The binder covers a largely nonpolar surface of loops, strand edges and a short helical stretch, bordered by arginines, on a Geodermatophilaceae protein of the polyketide cyclase / dehydrase and lipid transport family.

Target sequence: MRSFEAATRIDASPEQVWDLLVDVGGWRDWDSGVDRVEGRVALGEQLTIYATMIRNRPFPITVTDIRPHEAMRWQGGLPFGLAVIDRTYRLDGQADGSTVLTVREDHTGPLAGLLGRTTPDLNPSFRQFCEGLKARAEGRTSRPAS

Starting binder, an 85-residue minibinder with three helices: QDDEEDDEELQDLIWYLEQYGYDMMKRFKRHHHHHHHHHHHHHHHDSKSLVIAFFKLLYKILKPDKDGSDEELRVVEDFFRRLLQ

Here is the predicted structure of the unmutated complex.
């Protein structure tokens, strides 16, 4: 089993972070590491992600759970459960009004090793995504410190 | 010498399998259903050929790199037989 994860704290509310997160068409407008996404975030919908870490090869994945302002889950992989890609986005609201964003992806199933042969280490890409979303959300509020 | 080209070919095959697998599962889930009357098999060589190609490629990918992974090959062979029934 391979797992990739990044997290960051964002000085914005979970609702503000969520709005940027689910606007997958806008991911190319900030430093997300993603050049394009086809589709939209809705339960049962297929997305196709084109990320620079994987040389813009099409990466198909399906939205399987949505909990607004809290979490969503996307799944892909090979048919019949032979290999499962399970990606989760979590937003944890903090007492001070900020949000911790966690992006995680797990590969499971009897043929998950096959995915590992062609999947680069996605941790740097997930860190780039988290820091890019942080910068976008904090600049969007225009209210930080001074 | 051809390391990057081999990696790209392998990546293309796996992404093709993922896309193909998604399309297959979507078709399987949607067609509980209604019809399928008898048999008419237009486009059949396309669908069946893609299923055969899917498992041939999957088998090739597993076979050259597998030391002691007979269970994975058996899983693939079982799925292959069932899909062609």

All structures and binding outcomes here are computed estimates, and none has been measured. Each variant is compared with its parent, the best design so far.

## Variant 1: Q19L+M25Q

In helix 1, binder Gln19 rests on target Pro60, and Met25 on target Pro79 and Phe80. True or false: Q19L+M25Q changes predicted binding very little.

Prediction: True. Leu19 keeps the Pro60 contact, Gln25 only grazes Pro79, and binder Gln11 gains a hydrogen bond to the backbone of target Thr118. Small gains and losses may cancel. The parent stays.

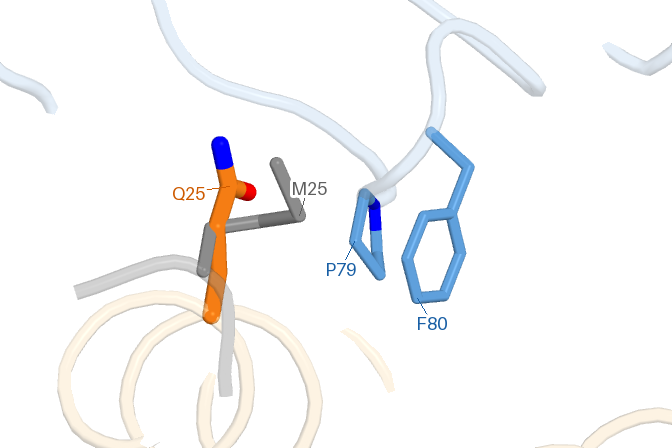
M25Q near target Pro79 and Phe80, with the old side chain gray, the new one orange and target residues blue. These views use one predicted model apiece and draw its polar contacts as dashes; a bond that most other predictions lack is treated as absent in the text.

## Variant 2: Y22N

Binder Tyr22, in helix 1, lies against target Gln46. Is Y22N a predicted improvement or a regression?

Prediction: A regression. No reliable pose emerges, perhaps because this parent depends on the ring's packing. The edit is not kept.

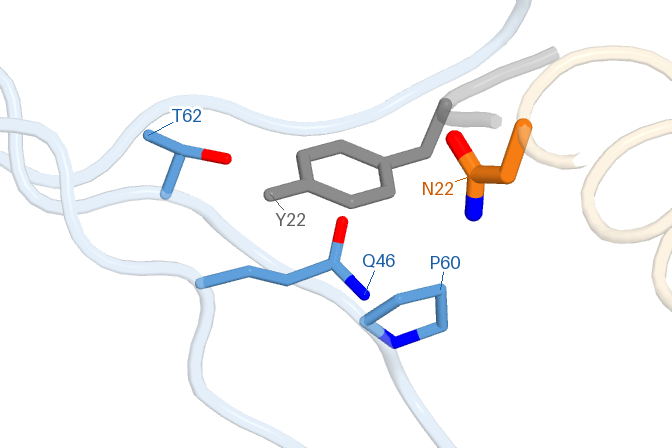
Y22N beside target Gln46, Pro60 and Thr62.

## Variant 3: F55Y

Binder Phe55, in helix 2, touches target Phe80. Would F55Y be a gain or a loss for modelled binding?

Prediction: A gain. Tyr55 makes no lasting target contact, so the contacts do not explain the benefit of the added hydroxyl. This variant becomes the parent.

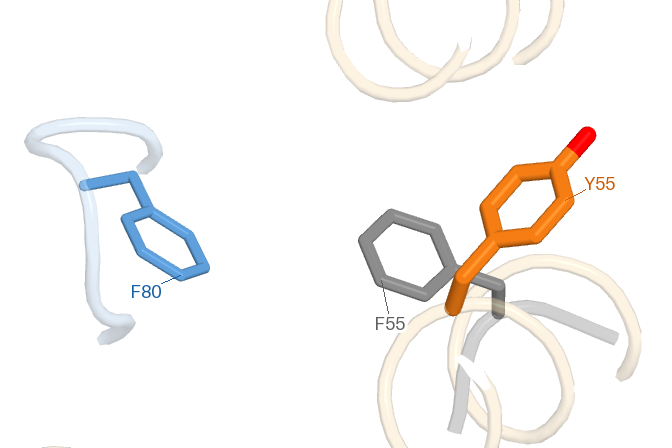
F55Y near target Phe80.

## Variant 4: F54I

The neighboring binder Phe54 sits against target Pro79 and Phe80. What does F54I do to the computed strength of the complex?

Prediction: Weakens it greatly, leaving the placement uncertain. Isoleucine is nonpolar too, but probably lacks the reach and flat face needed to meet these two rings. The parent stands.

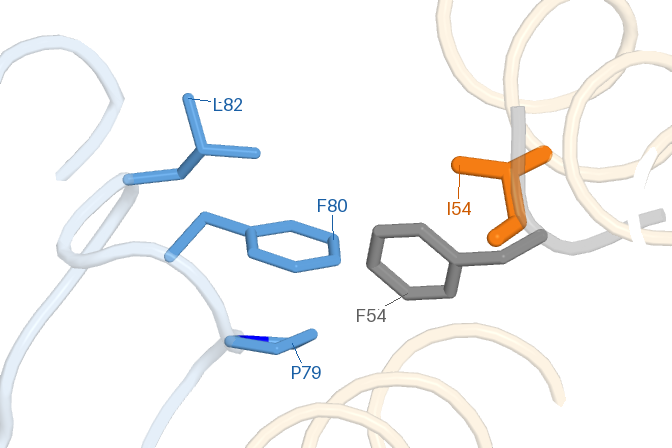
F54I laid onto the parent's pose, with target Pro79, Phe80 and Leu82.

## Variant 5: Y22N

In the parent carrying F55Y, binder Tyr22 both packs against and hydrogen-bonds to target Gln46. Does Y22N do anything to predicted binding here?

Prediction: Yes, it strengthens it. Asn22 keeps that hydrogen bond and touches target Pro60, while binder Gln19 gains a hydrogen bond to the backbone of target Pro58. The same edit was unfavorable before F55Y, so its effect appears to depend on context, possibly how the helices settle. Y22N is carried forward.

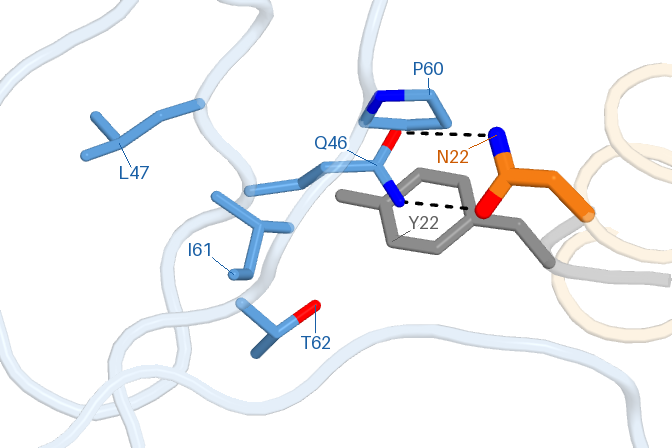
Y22N among target Gln46, Pro60 and Thr62.

## Variant 6: V51K

Binder Val51, in helix 2, just brushes target Phe80. What happens to expected affinity when V51K is introduced?

Prediction: Affinity falls sharply, and the complex cannot be modelled with confidence. Even at a light contact, a long, charged side chain may be hard to fit beside a nonpolar ring. Val51 stays.

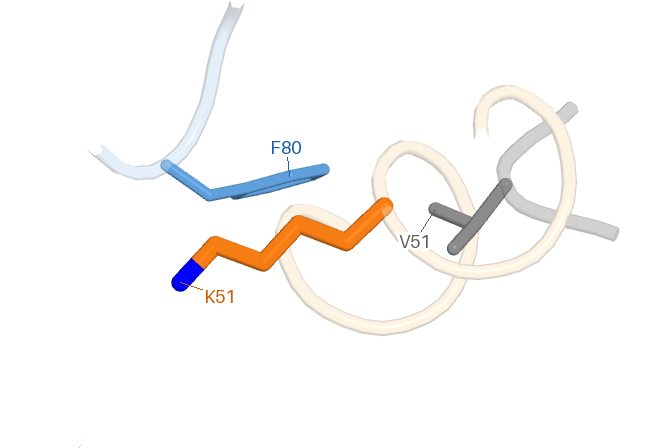
V51K laid onto the parent's pose, near target Phe80.

## Variant 7: L83F

Binder Leu83, in helix 3, also meets target Phe80. True or false: L83F leaves predicted binding nearly unchanged.

Prediction: False; binding deteriorates severely, with no dependable pose. The larger, stiffer side chain may crowd the binder residues gathered around Phe80. Leucine is retained.

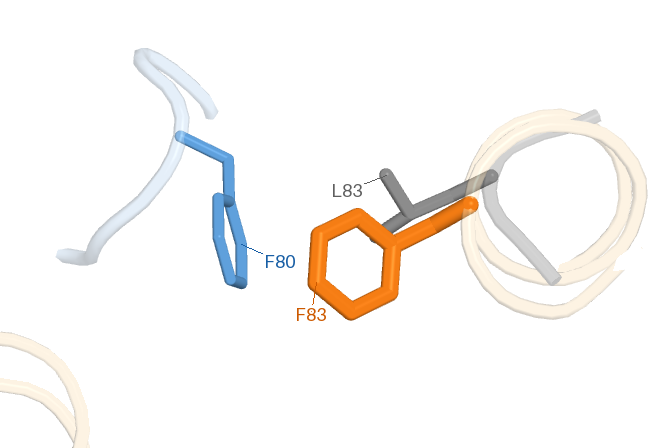
L83F beside target Phe80.

## Variant 8: E8Q+L58H

Binder Glu8, in helix 1, lightly touches target Arg55, while Leu58, in helix 2, packs against target Leu111. For modelled binding, is E8Q+L58H an improvement or a regression?

Prediction: A large regression, without a trustworthy pose. A polar histidine could spoil the leucine pairing, and Gln8 gives up a charge that complements arginine, but the two effects cannot be separated. Neither edit is kept.

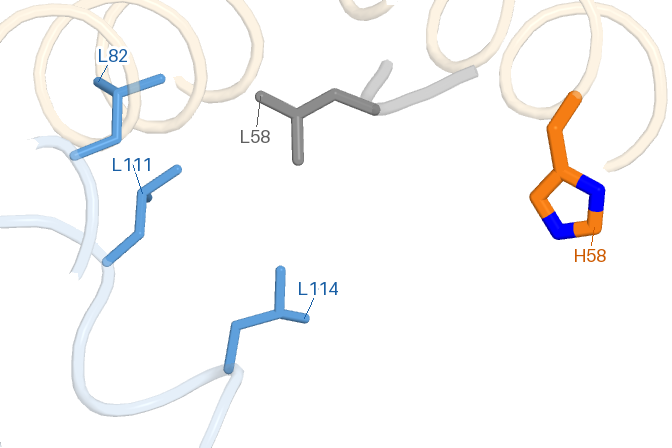
L58H laid onto the parent's pose, with target Leu82, Leu111 and Leu114.

## Variant 9: V75I

Binder Val75, in helix 3, leans on target Pro110. Would V75I be a predicted gain or loss for binding?

Prediction: Neither one. Ile75 touches the same proline, suggesting that there is room for an extra carbon but little use for it. The parent is unchanged.

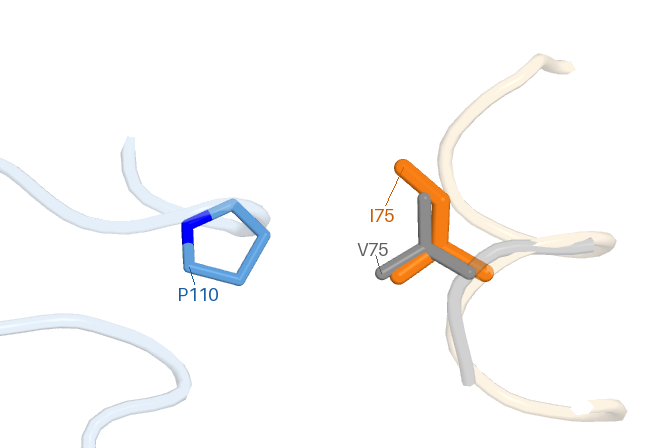
V75I next to target Pro110.

## Variant 10: E18D

Binder Glu18, in helix 1, skims target Leu78, Leu115 and Thr118. What does E18D do to the modelled strength of the complex?

Prediction: Weakens it greatly, and no clear pose is found. The shorter aspartate may trap its charge in mostly nonpolar surroundings, and it generally suits helices less well. The edit is dropped.

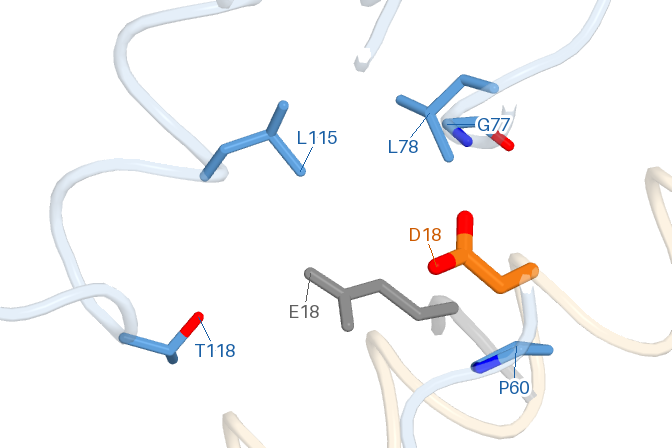
E18D among target Pro60, Leu78, Leu115 and Thr118.

## Variant 11: K29N

Binder Lys29, in helix 1, has no consistent contact with the target. Does K29N affect computed binding at all?

Prediction: Not really, it is neutral. Asn29 also stays clear, so the lost charge probably had no partner on the target. The parent remains.

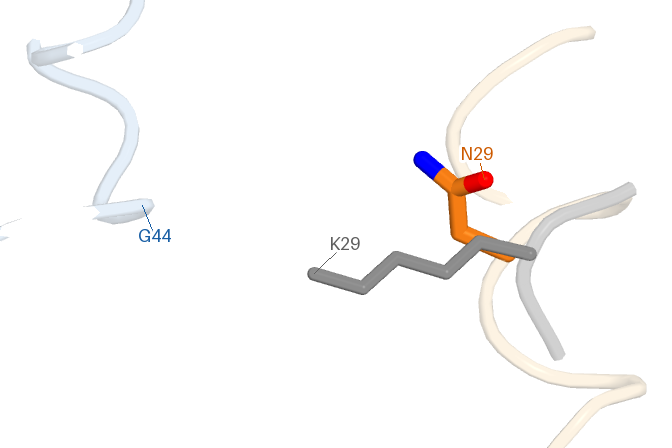
K29N with target Gly44 nearby.

## Variant 12: L17R+L58V

Binder Leu17, in helix 1, meets target Leu78, and binder Leu58 meets target Leu111. What happens to predicted affinity with L17R+L58V?

Prediction: It falls steeply, and the pose becomes unreliable. Arginine brings charge to a nonpolar contact, while valine may be too short to reach its partner. Either could be responsible, since neither is tested alone. Both leucines stay.

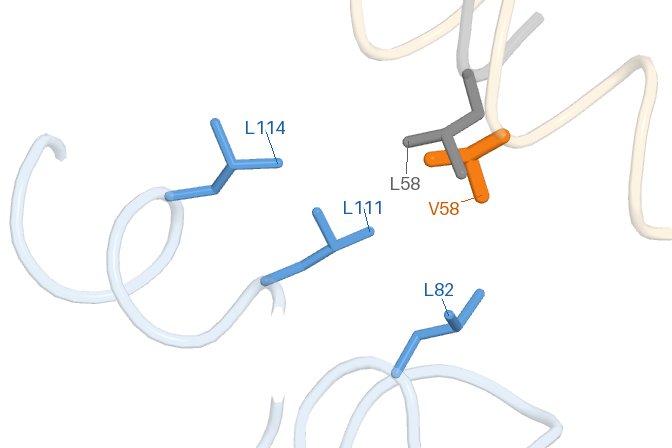
L58V facing target Leu82, Leu111 and Leu114.

## Variant 13: E72Q+V76P

In helix 3, binder Glu72 and Val76 both touch target Leu111, and Glu72 forms a salt bridge with target Arg117. True or false: E72Q+V76P makes little difference to modelled binding.

Prediction: False; binding deteriorates badly, with no settled placement. Glutamine cannot form the salt bridge, and proline tends to break helices, so either or both may contribute. The pair is discarded.

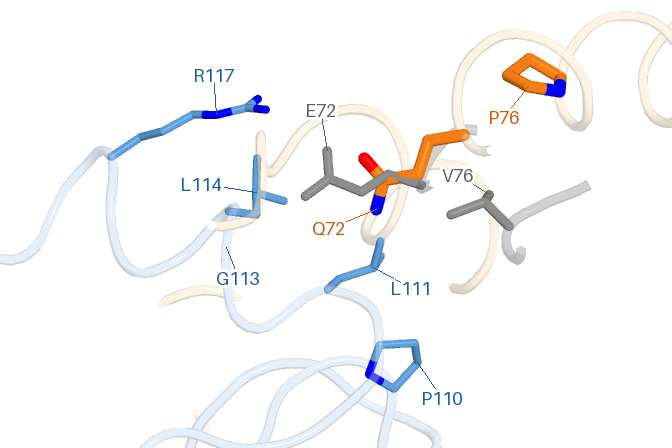
E72Q+V76P laid onto the parent's pose, with target Pro110, Leu111, Leu114 and Arg117.

## Variant 14: D67Q+F79V

Binder Asp67, in a loop, grazes target Arg117, and binder Phe79, in helix 3, lies against target Phe80 and Leu82. Is D67Q+F79V a predicted improvement or a regression?

Prediction: A regression. Gln67 hydrogen-bonds to Arg117, but Val79 loses Leu82 and scarcely reaches Phe80. The lost packing plausibly outweighs the new bond, though neither edit is isolated. The parent holds.

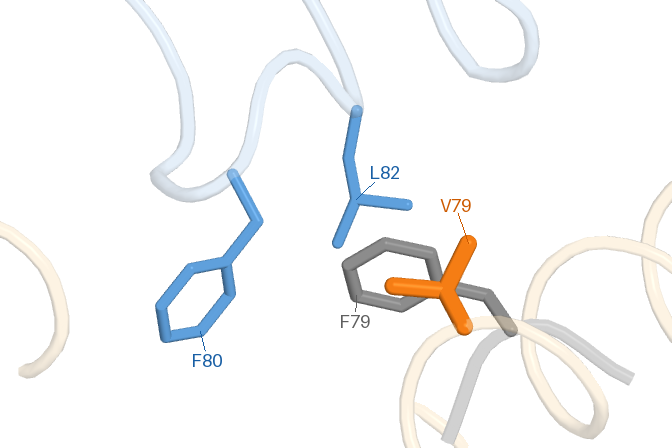
F79V near target Phe80 and Leu82.

## Variant 15: E18I+F28I

In helix 1, binder Glu18 has only slight contact with target Leu78, Leu115 and Thr118, while Phe28 rests on target Phe80. Would E18I+F28I be a gain or a loss for computed binding?

Prediction: A gain. Ile18 packs against target Pro60, and Ile28 has no stable target contact. Binder Trp15 leaves target Pro58, picks up Ile54 and Phe59, and hydrogen-bonds to Thr118; binder Ile14 loses target Arg117. A nonpolar residue 18 may suit this patch, consistent with the aspartate result, but the credit belongs to the pair. Both edits enter the parent.

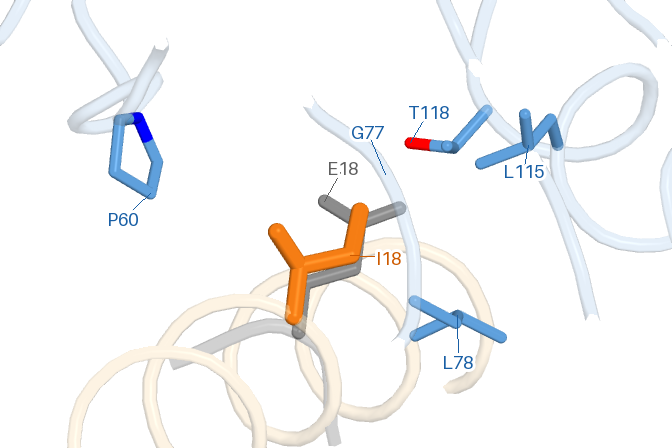
E18I among target Pro60, Leu78, Leu115 and Thr118.

## Variant 16: I14V

Binder Ile14, in helix 1, sits on target Leu114 and Thr118. What does I14V do to the predicted strength of the complex?

Prediction: Nothing notable. Val14 keeps both partners. Binder Trp15 loses its hydrogen bond and packing with Thr118, perhaps offset by binder Leu10 reaching Thr118 and Leu62 reaching Leu114. Ile14 stays.

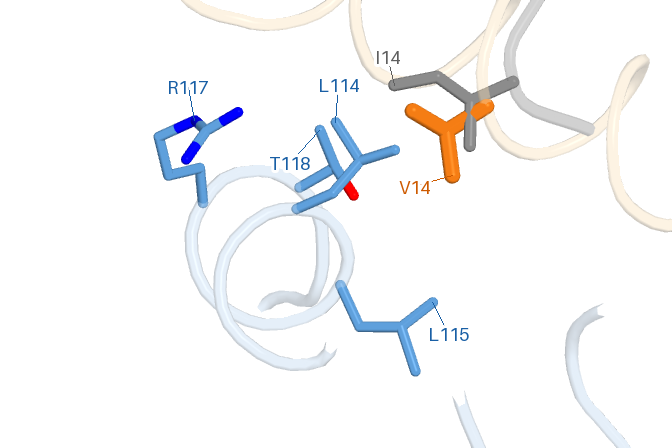
I14V beside target Leu114 and Thr118.

## Variant 17: H34N

Binder His34 lies in helix 1 with no persistent target contact. Does H34N do anything to expected binding?

Prediction: Not really. Asn34 is likewise away from the interface, which probably explains the neutral result. The parent is kept.

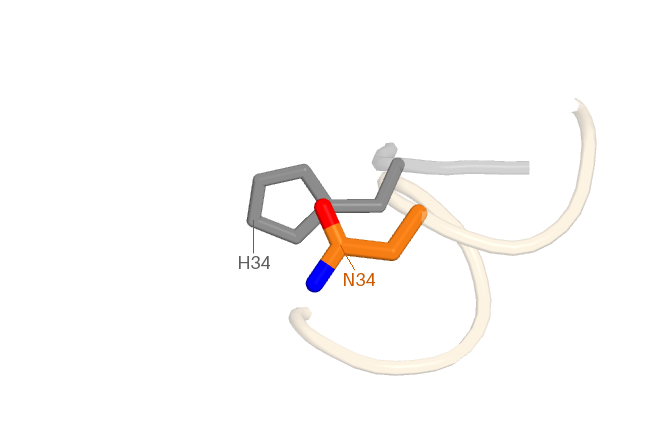
H34N, with no target residue close enough to draw.

## Variant 18: W15L+D67N

Binder Trp15, in helix 1, touches target Ile54, Arg57, Phe59 and Thr118, hydrogen-bonding to the last. In the binder loop, Asp67 now packs against target Arg117 and forms a salt bridge with it. What happens to modelled affinity with W15L+D67N?

Prediction: Affinity rises. Leu15 keeps only Ile54 and Arg57, and Asn67 makes a backbone hydrogen bond with Arg117. Binder Gln11 trades packing on Thr118 for hydrogen bonds to its backbone and to target Arg55. Binder Leu10 gains Thr118, while Glu8 loses a salt bridge to Arg55. The smaller leucine may let helix 1 reseat, although neither edit can be credited alone. Both are carried forward.

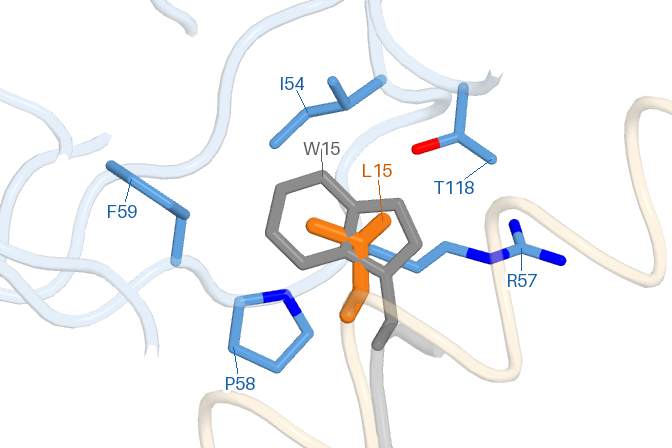
W15L among target Ile54, Arg57, Phe59 and Thr118.

## Variant 19: Y16D

Binder Tyr16, in helix 1, makes no regular target contact. True or false: Y16D changes predicted binding very little.

Prediction: True. Asp16 forms a salt bridge with target Arg57, and binder Asp12 gains packing on that arginine, while binder Gln19 loses target Pro58. A salt bridge at the edge may add little because water competes for both charges. The edit is not adopted.

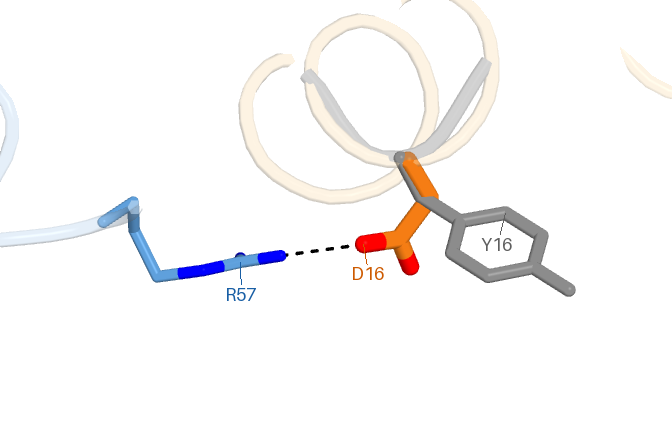
Y16D near target Arg57.

## What does this target want from a binder?

The best design is variant 18, which carries W15L+E18I+Y22N+F28I+F55Y+D67N. It is predicted to bind far better than the starting binder, with a confidently modelled interface.

Final binder: QDDEEDDEELQDLILYLIQYGNDMMKRIKRHHHHHHHHHHHHHHHDSKSLVIAFYKLLYKILKPDKNGSDEELRVVEDFFRRLLQ

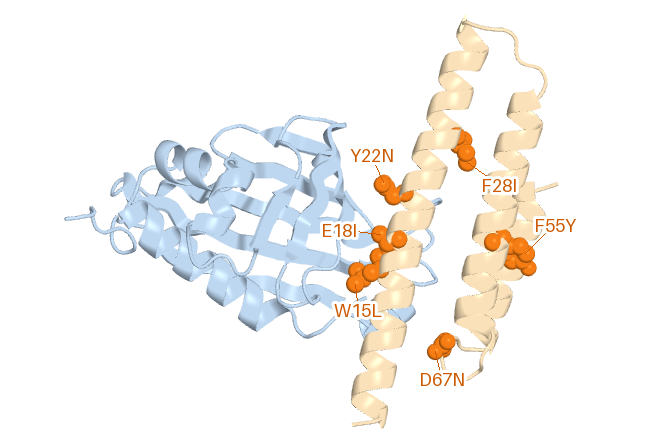
The final complex, with the target pale blue, the binder pale orange and side chains that differ from the start as orange spheres.

The predictions favor closely fitted nonpolar side chains around the target's Pro79, Phe80 and Leu82, supplied by binder Met24, Met25, Val51, Phe54, Phe79, Phe80 and Leu83. Shape appears to matter: an aromatic ring is preferred at binder position 54 and probably 79, and leucine over phenylalanine at 83.

They also favor aliphatic residues against the target's other leucines, with binder Leu17 on Leu78, Leu58 and Val76 on Leu111, and Ile14 and Leu62 on Leu114. Valine and isoleucine both serve at binder positions 14 and 75. Binder Leu15 and Ile18 cover the region from target Ile54 to Pro60, though each arrived with a second edit.

Around the rim, the favored design is polar. Binder Gln11 and Asp12 engage target Arg55, Asp12 also pairs with Arg57, and Asn67 and Glu72 meet Arg117. Binder Asn22 hydrogen-bonds to target Gln46, an edit that helps only once binder Tyr55 is present.

The predictions argue against lysine at binder position 51 and aspartate at 18. Less certainly, because these edits came in pairs, they discourage charge at 17, polar or shorter residues at 58, and proline within helix 3. Editing residues away from the interface or adding a peripheral salt bridge brings little predicted benefit.